# An antibody Fv against a Lapidilactobacillus DUF1934 protein

The target is a DUF1934 domain-containing protein from Lapidilactobacillus.

Target sequence: MVPHTAIQVQLTTKIDQGGVIETHQFTETGELTQKGTTLYLRYQEHQGEQPAVPVTFKLQTDQLLLTRGTTELRSQLLFQEQQTTTGQYQTVYGNLALTTQTTKFQVELDLPHLTGQIAVDYQLFSGDNLLGKYELRLIFNK

Starting Fv, with VH and VL each numbered sequentially: VH: EVQLQQSGAELVKPGASVKISCKASGYTSTGYRANWVKQSRGKSLEWIGYISTSTGGTNYNQRFKGKATLTVDKSSSTAYIQLNSLTSEDSAVYYCARDPSYEIPFWAYWGQGTSVTVSS VL: DIVMTQTTSSLSASLGDRVTISCRASQDVNNLLNWYQQKPDGTVKLLLYYNTNLLSGVPSRFSGSGSGTDYSLTISNLEPEDIATYYCQQESYFPYTFGGGTKLEIK

The structures here are predictions, and every effect on binding comes from a computed interface score rather than an experiment.

## CDR-H1 and CDR-L2

The first mutant changes Y to R at VH position 27 and scores about level with the starting design. The tyrosine lies against target P51 and E72, while the arginine keeps only E72. Although the charges are complementary, no salt bridge appears. The starting design remains the current lead.

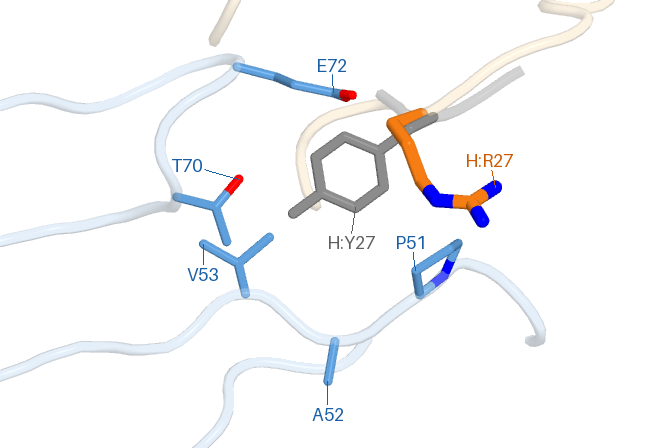
Y to R at VH position 27, with the old side chain in gray, the new one in orange and target residues, including P51 and E72, in blue. Dashes in these pictures mark polar contacts in a single prediction; the description keeps to bonds found in a majority of the models.

Changing L to F at VL position 55 is computed to be unfavorable. Both side chains touch target Y93, but the surroundings shift: VH A108 loses target Y93, VH P100 loses target L73, and VH F106 trades target Y89 for L96. The larger ring may be crowding CDR-H3, and the leucine stays.

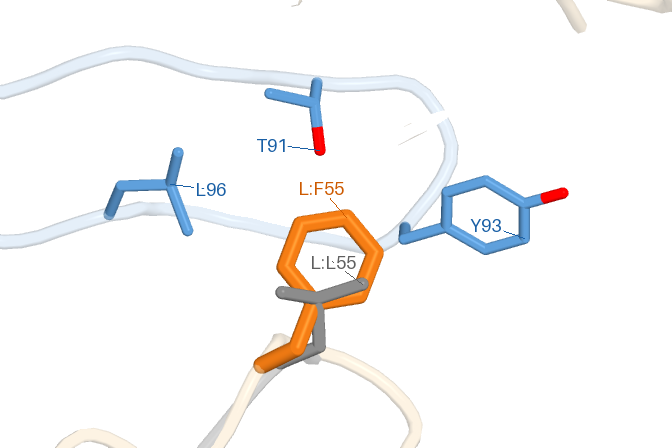
L to F at VL position 55 near target T91, Y93 and L96, with the old binder laid onto the new pose.

## CDR-H3

The mutant with Y to D at VH position 102 scores far below the current lead. The tyrosine rests on target I15 and H24, two strand residues, whereas with aspartate the complex cannot be placed reliably. A short, charged side chain is probably a poor substitute for a ring covering that surface.

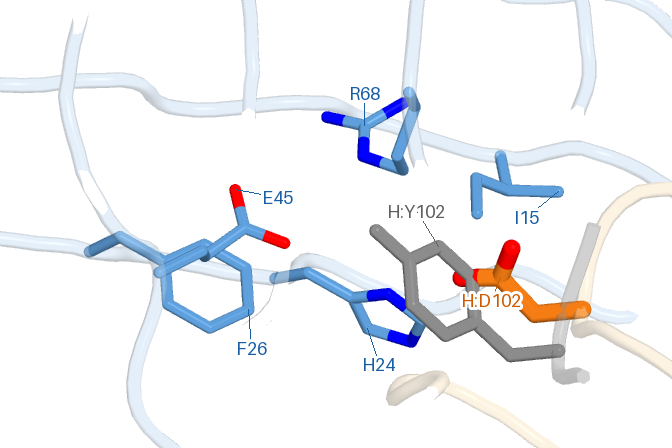
Y to D at VH position 102, with target I15, H24, F26, E45 and R68.

A to L at VH position 108 is superior by the score and gives a new current lead. The alanine touches target Y93, and the leucine reaches target T91. Elsewhere, backbone hydrogen bonds form from VH V2 to target Y93 and from VH Y102 to target Q17, while the one between VL S56 and target Y93 is among the contacts lost. The longer aliphatic side chain plausibly fills spare room beside this target loop.

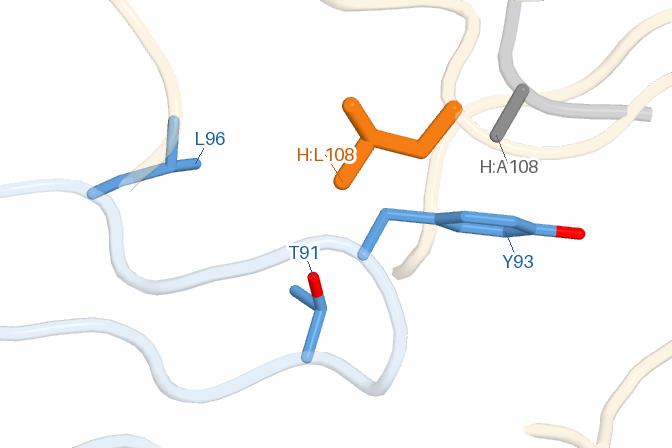
A to L at VH position 108, with target T91, Y93 and L96.

## CDR-H1 and the VL loops

The next mutant combines Y to S at VH position 27 with Y to T at VL position 50, and it scores above the current lead. VH Y27, which in the lead contacts target L73, becomes a serine that only grazes target Q50. VL Y50 lies on target N129 and L131, whereas the threonine sits against target S126 and hydrogen-bonds to it. That hydroxyl pairing is an attractive explanation, but the two effects cannot be separated. Both mutations carry forward.

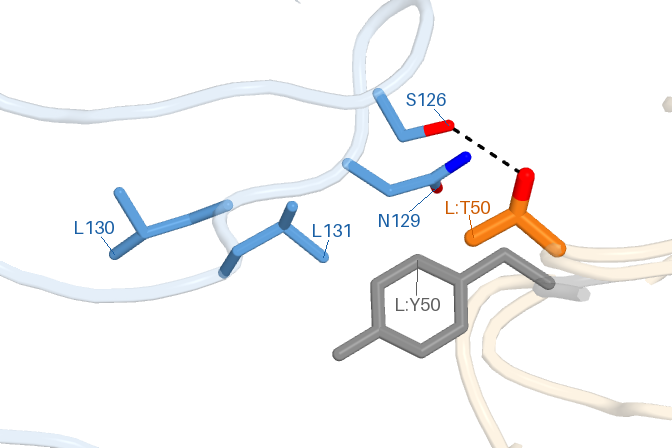
Y to T at VL position 50, with target S126, N129, L130 and L131.

Pairing T to Y at VH position 30 with F to L at VL position 94 is computed to be neutral. The threonine nestles among target F26, E45, Q47 and V53, with a hydrogen bond to E45. Of these the tyrosine keeps only V53, and it bonds to target R68 instead. The VL leucine holds target V20 but gives up G18. Gains and losses may cancel, and neither mutation is kept.

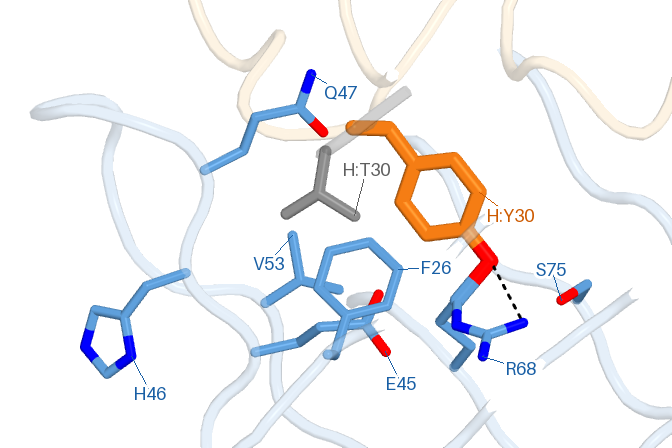
T to Y at VH position 30, with target residues including F26, E45, V53 and R68.

With T to P at VH position 28, the score is essentially unchanged. The threonine only brushes target V53, T70, E72 and L73, while the proline settles against target P51 and V53. The closer packing brings no evident benefit, so the current lead stands.

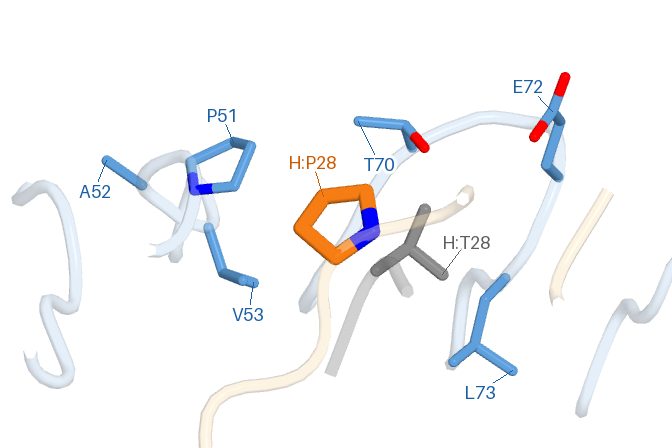
T to P at VH position 28, with target residues including P51, V53 and E72.

G to P at VH position 31, together with S to G at VL position 56, scores on a par with the current lead. The proline meets target F26 and Q47 where glycine has no steady partner, but neighboring VH T30 loses target F26 and E45, so one contact may simply replace another. VL G56 preserves the main-chain hydrogen bond to target Y93, which needs no side chain. Neither mutation is adopted.

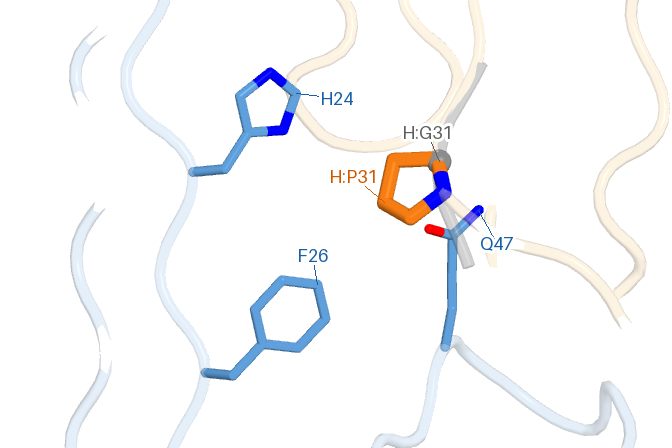
G to P at VH position 31, with target H24, F26 and Q47.

## Side chains facing the target strands

A mutant carrying E to D at VH position 103 and T to Y at VL position 50 is inferior by the score. The glutamate makes a salt bridge with target R68 and backbone hydrogen bonds to target Q17 and Y134. The shorter aspartate keeps Y134, loses the other partners and bonds to target Y89. Meanwhile, the VL tyrosine abandons target S126 for N129 and L131. Either mutation could be responsible, and both are dropped.

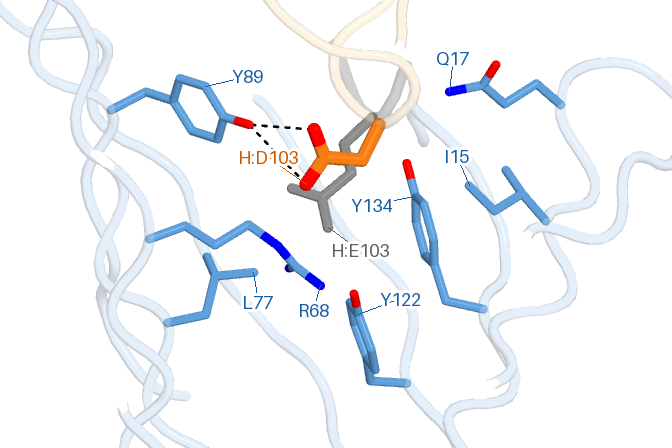
E to D at VH position 103, with target residues including Q17, R68, Y89 and Y134.

R to I at VH position 33 is computed to be strongly unfavorable. The arginine hydrogen-bonds to target Q17 and forms a salt bridge with target E22, which the isoleucine scarcely reaches. This polar patch appears to need the reach and positive charge of the arginine, which stays.

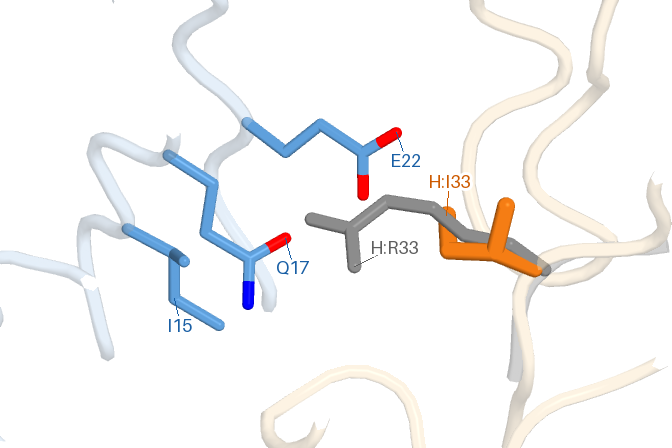
R to I at VH position 33, with target I15, Q17 and E22.

Changing T to L at VL position 50 scores below the current lead. The leucine leans on target N129, giving up the threonine's packing and hydrogen bond with target S126. As a single mutation, it is more direct evidence that a small hydroxyl-bearing side chain suits this spot.

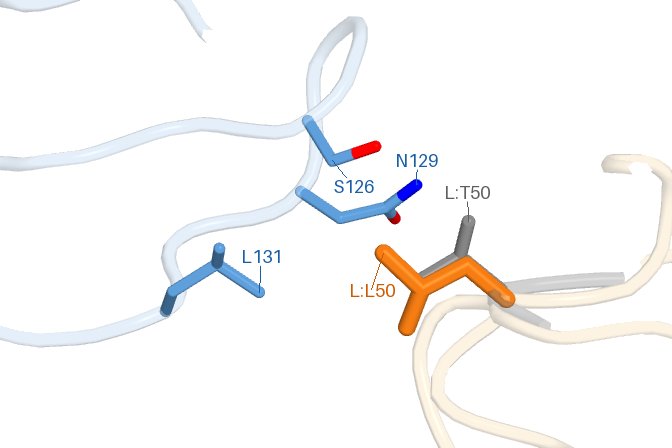
T to L at VL position 50, with target S126, N129 and L131.

The mutant with I to E at VH position 104 is inferior by the score. The isoleucine sits against target Y89 and L98. With glutamate the Fv adopts a different pose, in which the new residue bonds to target Y40 and Q76 and pairs with target K58. The original hydrophobic patch probably cannot accommodate a carboxylate, and the isoleucine is retained.

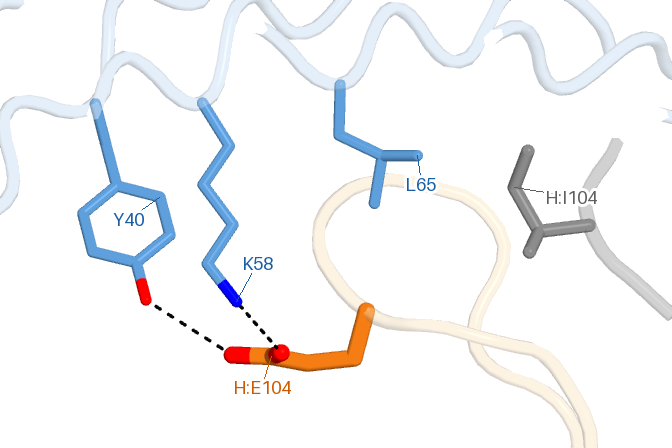
I to E at VH position 104 near target Y40, K58 and L65, with the old binder laid onto the new pose.

S to R at VH position 101 is computed to be favorable and joins the current lead. The serine hydrogen-bonds to target Y89. The arginine instead bonds to target S75 and lies against target R68, despite their like charges, while VH E103 loses its salt bridge to that residue. Arginines can stack, particularly near acidic groups, but these contacts do not fully explain the gain.

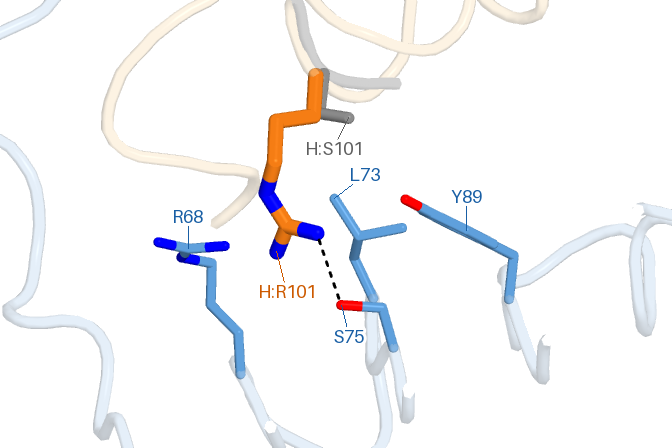
S to R at VH position 101, with target R68, L73, S75 and Y89.

## CDR-H2 and CDR-L2

G to F at VH position 57 scores above the current lead and is carried forward. The glycine has no stable contact, whereas the ring covers target V20 and E22. VH Y50 also gains packing and a hydrogen bond with target E22. The benefit likely comes from covering more of this strand.

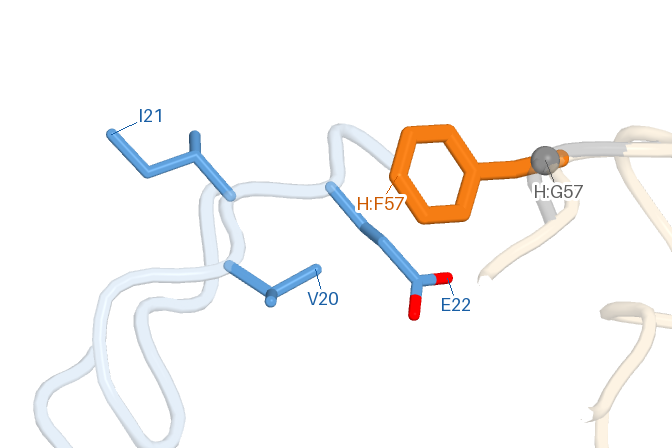
G to F at VH position 57, with target V20, I21 and E22.

N to S at VL position 53 makes no appreciable difference to the score and is not kept. The asparagine skims target A97 and S126, and the serine skims only S126, consistent with a peripheral position that contributes little.

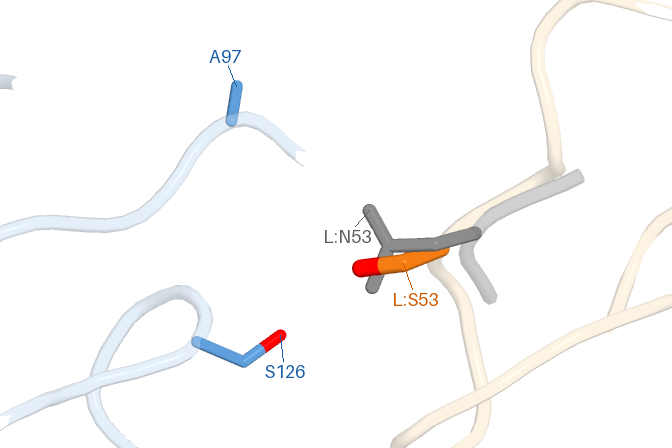
N to S at VL position 53, with target A97 and S126.

## The whole interface

The best design overall is the lead that acquires VH F57. It also carries VH S27, R101 and L108, and VL T50. It scores far above the start, and its interface is predicted with confidence.

Final sequence: VH: EVQLQQSGAELVKPGASVKISCKASGSTSTGYRANWVKQSRGKSLEWIGYISTSTGFTNYNQRFKGKATLTVDKSSSTAYIQLNSLTSEDSAVYYCARDPRYEIPFWLYWGQGTSVTVSS VL: DIVMTQTTSSLSASLGDRVTISCRASQDVNNLLNWYQQKPDGTVKLLLYTNTNLLSGVPSRFSGSGSGTDYSLTISNLEPEDIATYYCQQESYFPYTFGGGTKLEIK

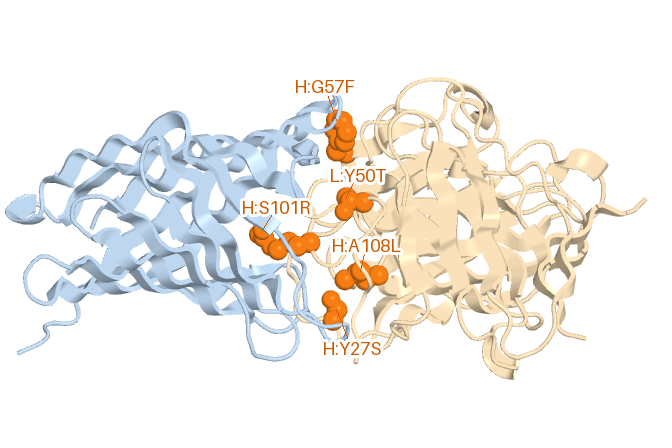
The final complex, with the target in pale blue, the binder in pale orange and side chains that differ from the start as orange spheres.

The predictions favor an interface carried mainly by VH: an aromatic ring at 102 against target I15 and H24, a long cationic side chain at 33 for target Q17 and E22, and a hydrophobic one at 104 on target Y89 and L98.

Around these, they favor leucine at VH 108 beside target T91 and Y93, phenylalanine at VH 57 over target V20 and E22, and threonine at VL 50 for target S126. Arginine is preferred at VH 101, where a salt bridge to target E45 in the final model may offset the nearby target R68.

Predicted binding suffers with acidic residues at VH 102 or 104, aliphatic replacements for VH R33 or VL T50, and a bulky ring at VL 55, so these are the changes to avoid.